# A minibinder against the helices and sheet of PhnG

A glutamate on a helix of PhnG, a protein of the bacterial phosphonate C-P lyase system, stood out at the binding site: it formed hydrogen bonds with the binder's backbone where the binder's first helix began. All structures and binding outcomes here were predictions drawn from a modeled interface, and none was measured.

Target sequence: MSEIKIEHLSVLARVPPAEIKAFVEELIPALEPIEVLVNRTGLAMLPMEEQVKGTTFYLGEVLLAEAHVRAAGSEGYAACLGRDLEQALAIALLDAAQRGQVETDAIIDFVHLHAANQQAEDEALLRAVAATRVELETFGTVVRELGDL

Starting 72-residue minibinder: HEAYRRLEKLRRNAPESGDEDSDYPSTLPIDFTGMTPDEAIEKARELMRGSPESYIAILAAIIQALEALRSR

Folding the sequences together gives this model.
């Protein structure tokens, strides 16, 4: 259960906020009564330091939007990077709906659609990064040859 | 616009924090000092096994941030 929830939360957090809010907006009547227990922003310090022979870097301050709701006869929890309180609230409502077994087919379909889109986007990005690296190496070679003239 | 009217109403009716002006961060009992992103991800996953549901959601968001950093 926790592993499935983590996968669903990861997909939902990457859905464009306008899309997830529009999806949830239409589900709210079926989830009532709804109580919002927490909906706030928070900041966490996640310092990361150099390892032996590693690269030094900092994650730094991470801004989170949190939500905790009672809905669908259950409870839901979400956190998102950033400050979009409605995004976090929408995800928390979907979490509650899944746990309470309300609108389950619609939510599963929504998650599967966006998971497929995100996988395709990730694969396309990897191809673009690889192509960019080859282009830069070729450019550097040309500049050196011209300089010898 | 009224595109998310129900959602906006829920947000406005949410309880205020105990400190009206506070956008102050939640304190996370997590310290990733001295870890690589991969090590921090594994630690975060370990912490999830013993955590309440609210904390699991926070840890999942942190893992996403760490995974984005790792893929650089």
């Amino acid at each position: 259960m926790s592993e499935i929830k983590i996968e669903h939360l990861s997909v939902l957090a990457r859905v464009p906020p306008a899309e997830i809010k529009a999806f949830v907006e239409e589900l709210i009547p079926a989830l009532e009564p709804i109580e919002v227990l927490v909906n706030r922003t928070g900041l966490a310090m996640l310092p990361m330091e150099e390892q032996v022979k590693g690269t030094t870097f900092y994650l730094g301050e991470v801004l989170l939007a949190e939500a905790h709701v009672r809905a669908a006869g259950s409870e839901g929890y979400a956190a998102c990077l950033g400050r979009d309180l409605e995004q976090a609230l929408a995800i928390a409502l979907l979490d509650a709906a899944q746990r309470g077994q309300v609108e389950t087919d619609a939510i599963i379909d929504f998650v599967h659609l966006h998971a497929a889109n995100q996988q395709a986007e990730d694969e396309a990005l990897l191809r673009a990064v690889a192509a960019t690296r080859v282009e830069l190496e070729t450019f550097g070679t040309v500049v050196r040859e011209l300089g010898d003239l | 616009h009224e595109a998310y009217r129900r959602l906006e109403k829920l947000r406005r009716n949410a309880p205020e924090s105990g400190d009206e002006d506070s956008d102050y961060p939640s304190t996370l009992p997590i310290d990733f000092t001295g870890m690589t992103p991969d090590e921090a991800i594994e630690k975060a996953r370990e912490l999830m096994r013993g955590s309440p549901e609210s904390y699991i959601a926070i840890l999942a968001a942190i893992i996403q941030a760490l995974e984005a950093l790792r893929s650089r």

That glutamate was target Glu25. Beyond the binder's first helix, a long loop began beside the target strand carrying Val36 and Leu37, while the binder's third helix lay across the sheet at target Tyr77, Ala79 and Leu81. Each mutant was made from the best design so far, called the parent sequence.

## The strand edge and the neighboring helices

The first mutant combined P15K and S54R. In the binder's loop, Pro15 had rested on target Val36 and Leu37, and in its third helix, Ser54 had touched target Tyr77. According to the structural model, the pair increased binding, and this mutant became the parent sequence.

Lys15 formed a salt bridge with target Glu35 and a backbone hydrogen bond with Val36, while Arg54 paired with target Glu66 despite the nearby positive charge of Arg40. The binder shifted, and its Glu16 made backbone hydrogen bonds to target Leu37 and Asn39. Both charge pairing and strand pairing probably helped.

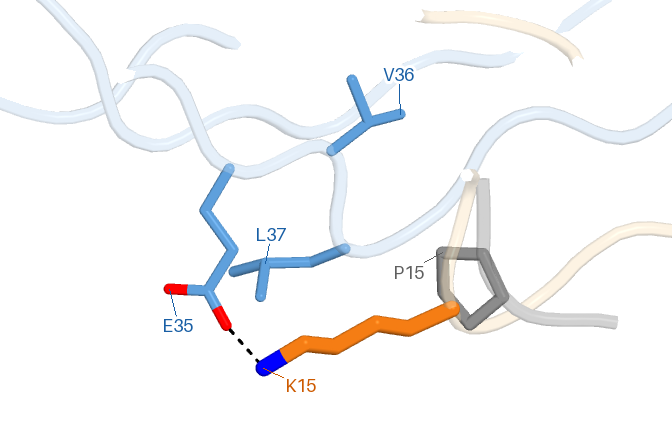
P15K beside target Glu35, Val36 and Leu37, with the old side chain in gray, the new one in orange and target residues in blue. Dashes in these pictures mark polar contacts in a single prediction; only those that persist from model to model count as bonds in the text.

Y4Q and E16V altered two loop positions. Tyr4 had contacted target Ala18, Lys21 and Ala22, and the Glu16 side chain had met target Val38 and Arg40. Under these replacements, predicted affinity held about steady, and the parent sequence was kept. Gln4 only grazed target Glu25. Val16 lost the salt bridge to Arg40 but preserved the backbone bonds, suggesting that the main chain mattered more than the charge there.

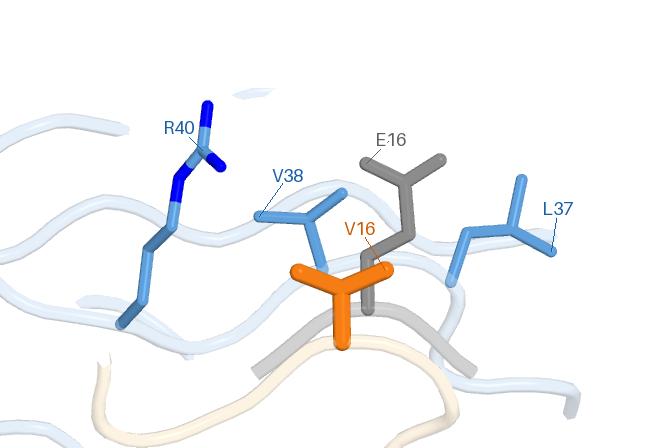
E16V with target Leu37, Val38 and Arg40.

R11Q and N13L lay in the first helix, where Arg11 had touched target Leu85 and paired with Glu86, and Asn13 had brushed target Val36. Assessed against the target, this mutant showed a loss in predicted affinity and was dropped. Leu13 reached target Ile34 and Val36, but Gln11 made no salt bridge, and the binder moved, losing its Tyr4 contacts. The missing charge pair may have outweighed the added packing.

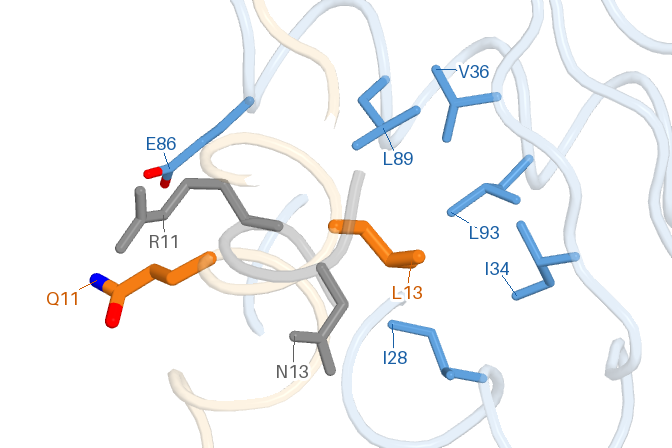
R11Q and N13L near target Ile34, Val36 and Glu86, with the old binder laid onto the new pose.

L7E came with E53D. Leu7, in the first helix, had nestled among target Lys21, Ile28, Leu89 and Ala90, while Glu53, in the third, had touched target Tyr77 and paired with Arg99. The prediction was greatly reduced binding, and the mutant was discarded. No reliable bound arrangement emerged, so new contacts could not be read. A charge in the largely nonpolar pocket around Leu7 was a plausible cause, although the shorter Asp53 could have contributed.

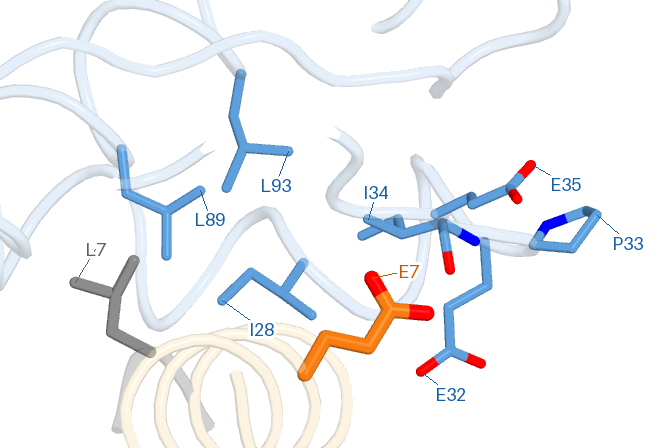
L7E near target Ile28, Leu89 and Leu93, with the mutant laid onto the earlier design's pose.

Y4F, S17G and A60H were made together. Tyr4 had hydrogen bonded to the backbone of target Ala18, loop residue Ser17 had skimmed target Asn39 and Arg40, and Ala60 in the third helix had no steady partner. With these replacements, the complex was expected to be more stable, and the mutant became the parent sequence.

Phe4 lost the hydrogen bond but lay against the target helix, and Gly17 remained peripheral. His60 reached target Leu9 and bonded to the backbone of Ser10. That added contact could explain the gain, but no replacement was tested alone.

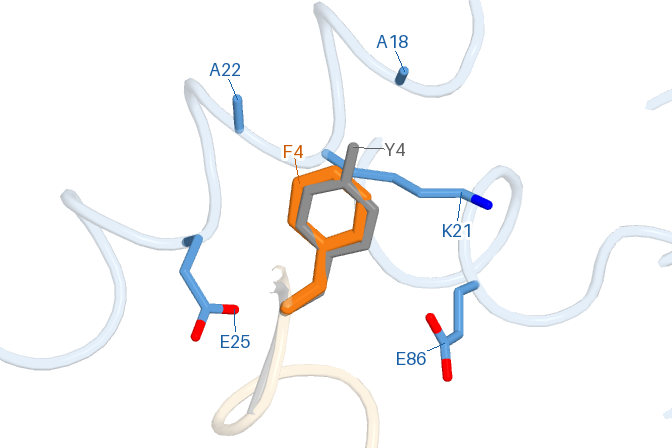
Y4F with target Ala18, Lys21, Ala22 and Glu25.

L7F and A61L enlarged two nonpolar residues: Leu7, in its pocket by target Ile28 and Leu89, and Ala61, which faced target Ala79 from the third helix. Built from the new parent sequence, this mutant was predicted to be by far the weaker binder and was set aside. It could not be placed on the target with confidence. One or both sites probably lacked room for the extra bulk.

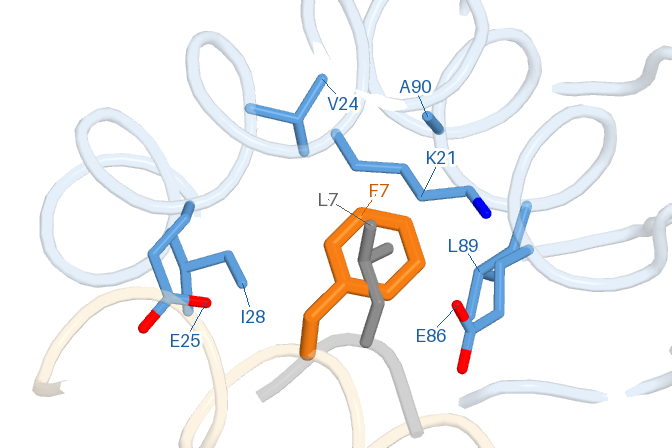
L7F among target Lys21, Ile28, Leu89 and Ala90.

## The sheet face and the acidic patches

R54V replaced only the third-helix arginine that had touched target Tyr77 and paired with Glu66. In the structural model it decreased binding, so Arg54 stayed. Val54 still met Tyr77, but the salt bridge disappeared, as did the contacts of binder Leu28 and Ile62 with target Leu46. The result suggested that reaching Glu66 was worth the proximity to target Arg40.

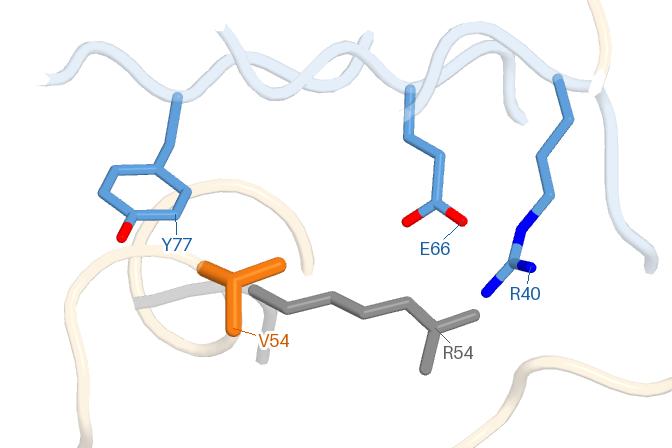
R54V with target Arg40, Glu66 and Tyr77.

R6K and N13S changed the first helix. Arg6 had lain along target Glu25, Ile28 and Pro29 and paired with Glu26, whereas Asn13 had scarcely reached target Val36. Under this pair, computed affinity was essentially level, and the parent sequence stood. Lys6 lost the salt bridge but kept the packing and its backbone bond to Glu25, and Ser13 stayed marginal. The Glu26 pairing therefore appeared dispensable.

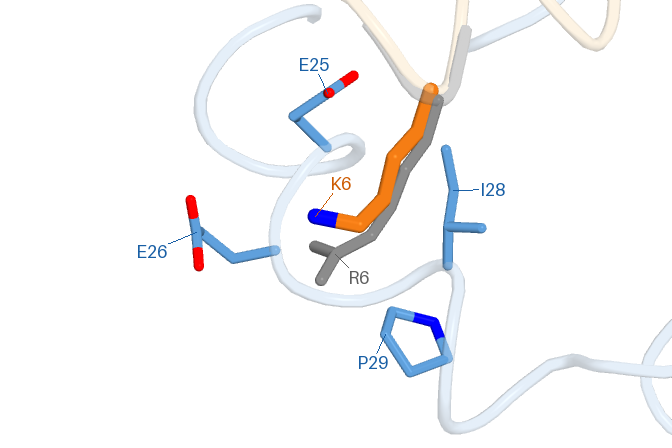
R6K beside target Glu25, Glu26, Ile28 and Pro29.

R11N replaced the partner of target Glu86, and the accompanying G34L changed a loop residue with no steady contact. Evaluated against the target, the mutant lost predicted affinity and was not retained. Asn11 hydrogen bonded to target Asn39 instead, and Leu34 only brushed target Glu49 and Gln51. Both mutants lacking Arg11 had now fared worse, which pointed to its salt bridge and packing, though each carried a second replacement.

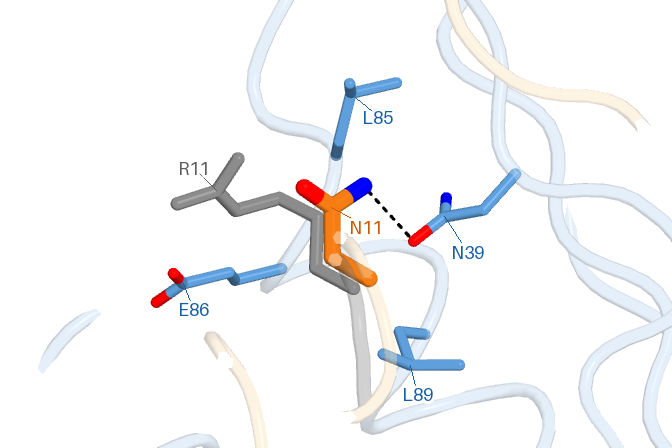
R11N with target Asn39, Leu85, Glu86 and Leu89.

The next mutant carried A3L, L28R and Q64R. Ala3, near the binder's amino terminus, had no stable contact, loop residue Leu28 had touched target Leu46, and Gln64 in the third helix had met target Ala13 and Leu81. The prediction was a large reduction in binding, and none of the three was kept. The complex had no dependable geometry. Placing arginines against nonpolar surfaces may have been costly, but their effects could not be separated.

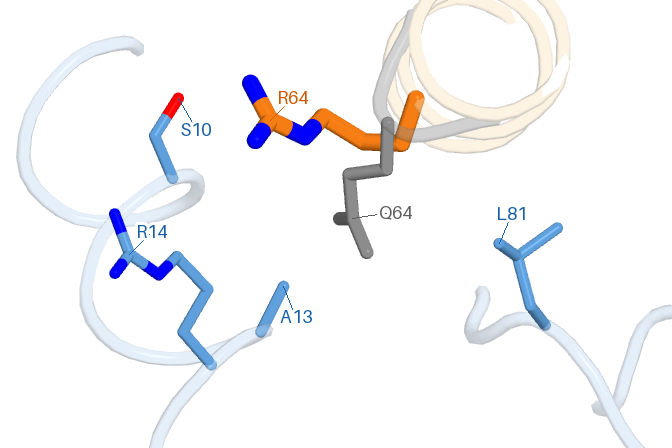
Q64R near target Ser10, Ala13, Arg14 and Leu81.

L10N was paired with R54H. Leu10, in the first helix, had covered target Ile28, Ile34 and Val36, and Arg54 had bridged to target Glu66. Once the binder acquired both, the complex was expected to be far less stable, and the parent sequence was unchanged. Modeling gave no trustworthy placement. Asparagine probably suited the hydrophobic patch poorly, and the shorter, mostly neutral histidine was unlikely to sustain the salt bridge.

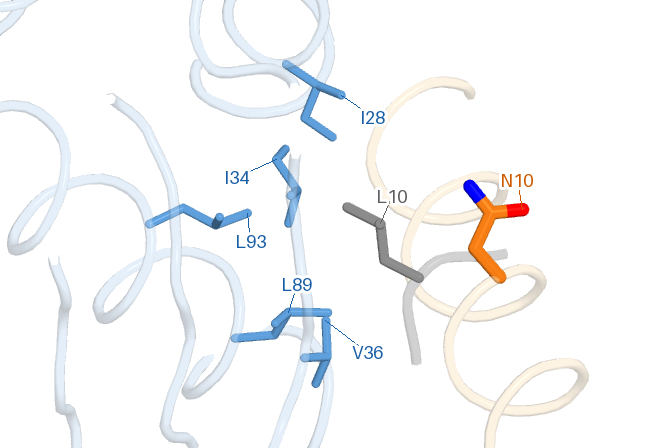
L10N near target Ile28, Ile34 and Val36, with the mutant laid onto the earlier design's pose.

R6P and A61W replaced Arg6, whose backbone had bonded to target Glu25, and Ala61, which had sat against target Ala79. Relative to the parent sequence, this mutant was the weaker predicted binder and was rejected. Pro6 still touched Glu25 but had no amide hydrogen to donate. Trp61 lay on target Leu64 and Leu81, the binder shifted, and its Phe4 lost contact with target Ala18, Lys21 and Ala22. Either the missing bond or the added bulk could have been responsible.

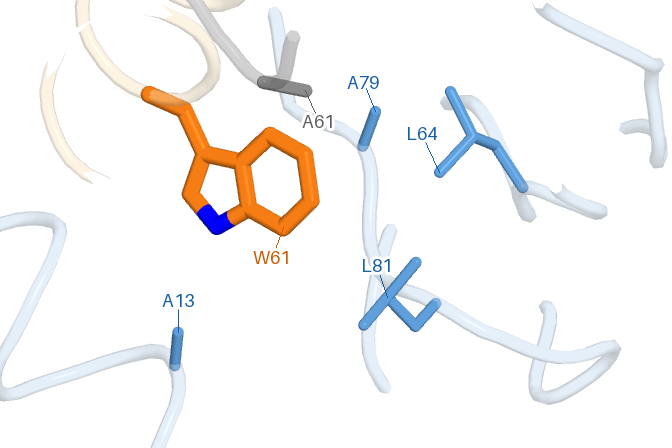
A61W with target Ala13, Leu64, Ala79 and Leu81, with the old binder laid onto the new pose.

## The long loop and the third helix

A14L enlarged a loop residue that had rested on target Val36. According to the model, it left binding about the same, and it was not adopted. Leu14 extended to target Val38 and Asn39, but binder Leu10 lost contact with Val36, and binder Leu7 with target Ala90. The gains and losses may have canceled.

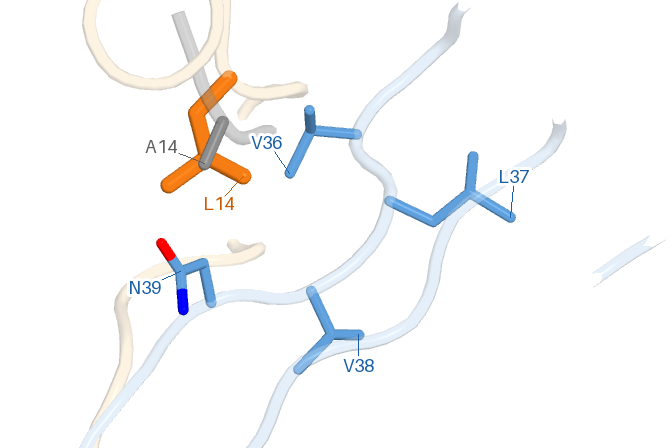
A14L along target Val36, Leu37, Val38 and Asn39.

R54W and Q64G both fell in the third helix, where Arg54 had engaged target Glu66 and Tyr77, and Gln64 had touched target Ala13 and Leu81. Under these replacements, predicted affinity went down, and the parent sequence was retained. Trp54 leaned on Tyr77 without a salt bridge, and Gly64 hardly reached Leu81. This agreed with R54V, although glycine may also have weakened the helix.

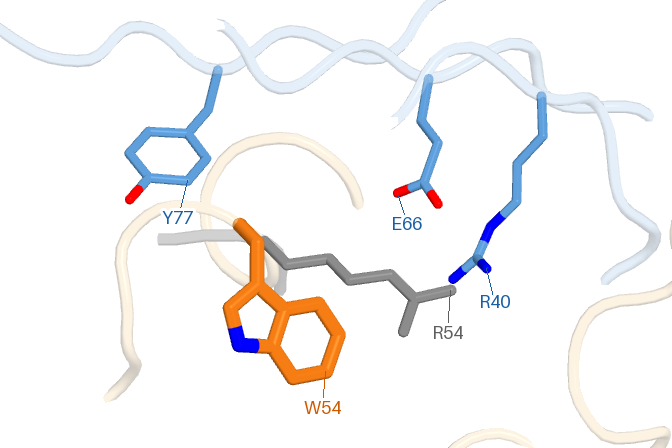
R54W with target Arg40, Glu66 and Tyr77.

S26I changed a loop serine that had made backbone hydrogen bonds with target Leu43 and Met45. Assessed against the target, it gave a large gain in predicted affinity and became the parent sequence.

Ile26 kept the bond to Leu43, though not to Met45, and settled against target Gly42, Leu43, Ala44 and Leu64. Nearby, binder Asp23 gained a salt bridge to target Arg83, and binder Tyr24 a backbone bond to target Thr41. Isoleucine is nonpolar and favors an extended backbone, so it probably both covered this patch and steadied the loop along the strand.

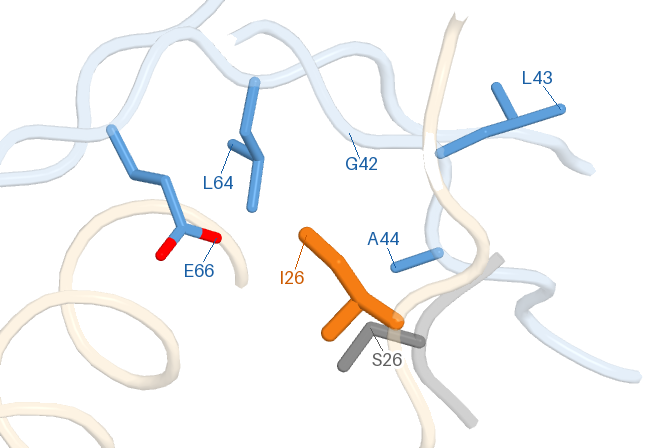
S26I with target Gly42, Leu43, Ala44 and Leu64.

A68I altered a residue late in the third helix that had no persistent contact. Compared with the parent sequence, the mutant was predicted to be neither stronger nor weaker, and it was not carried forward. Ile68 merely grazed target Leu81, apparently too lightly to matter.

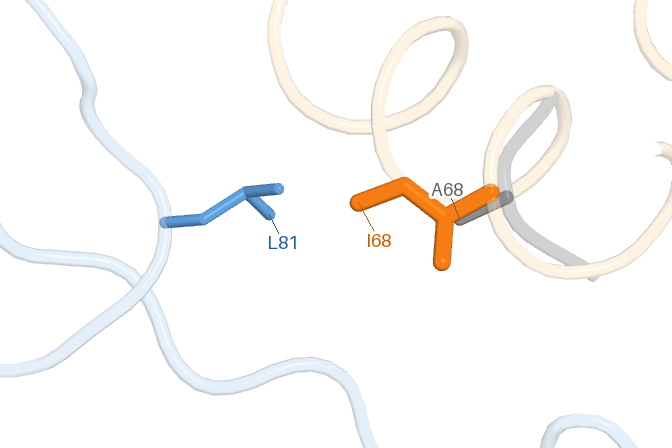
A68I beside target Leu81.

## The whole interface

The best design carried Y4F, P15K, S17G, S26I, S54R and A60H. It was predicted to bind far better than the starting design, and its interface was modeled with confidence.

Final sequence: HEAFRRLEKLRRNAKEGGDEDSDYPITLPIDFTGMTPDEAIEKARELMRGSPERYIAILHAIIQALEALRSR

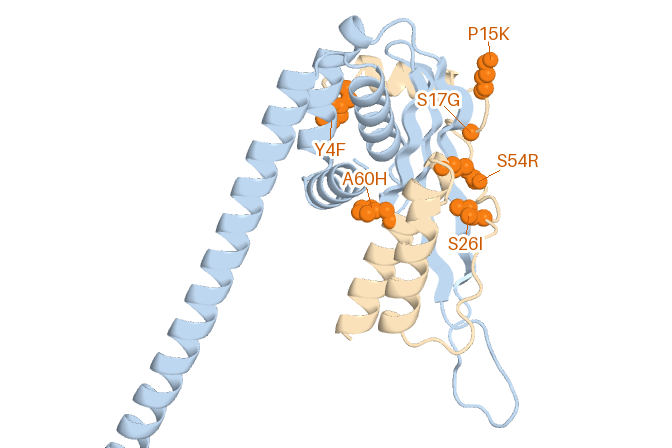
The final complex, with the target in pale blue, the binder in pale orange and side chains that differ from the start as orange spheres.

In the binder's first helix, the predictions favored a backbone free to bond with target Glu25, leucines at positions 7 and 10 on the nonpolar surface around target Ile28, and Arg11 opposite target Glu86. Along the loop, they favored backbone pairing with the target strand, with Lys15 beside target Glu35 and, most clearly, a branched nonpolar residue at position 26. In the third helix, they favored Arg54 reaching target Glu66, together with His60 near target Leu9 and a small residue at position 61. Of these preferences, only those at 26 and 54 rested on single replacements.

The predictions disfavored mutants that removed Arg11 or Arg54, put polar or charged groups in place of the binder's contacting leucines, enlarged positions 7 or 61, or placed proline at position 6. Extra nonpolar bulk at binder positions 14 and 68 brought no predicted benefit.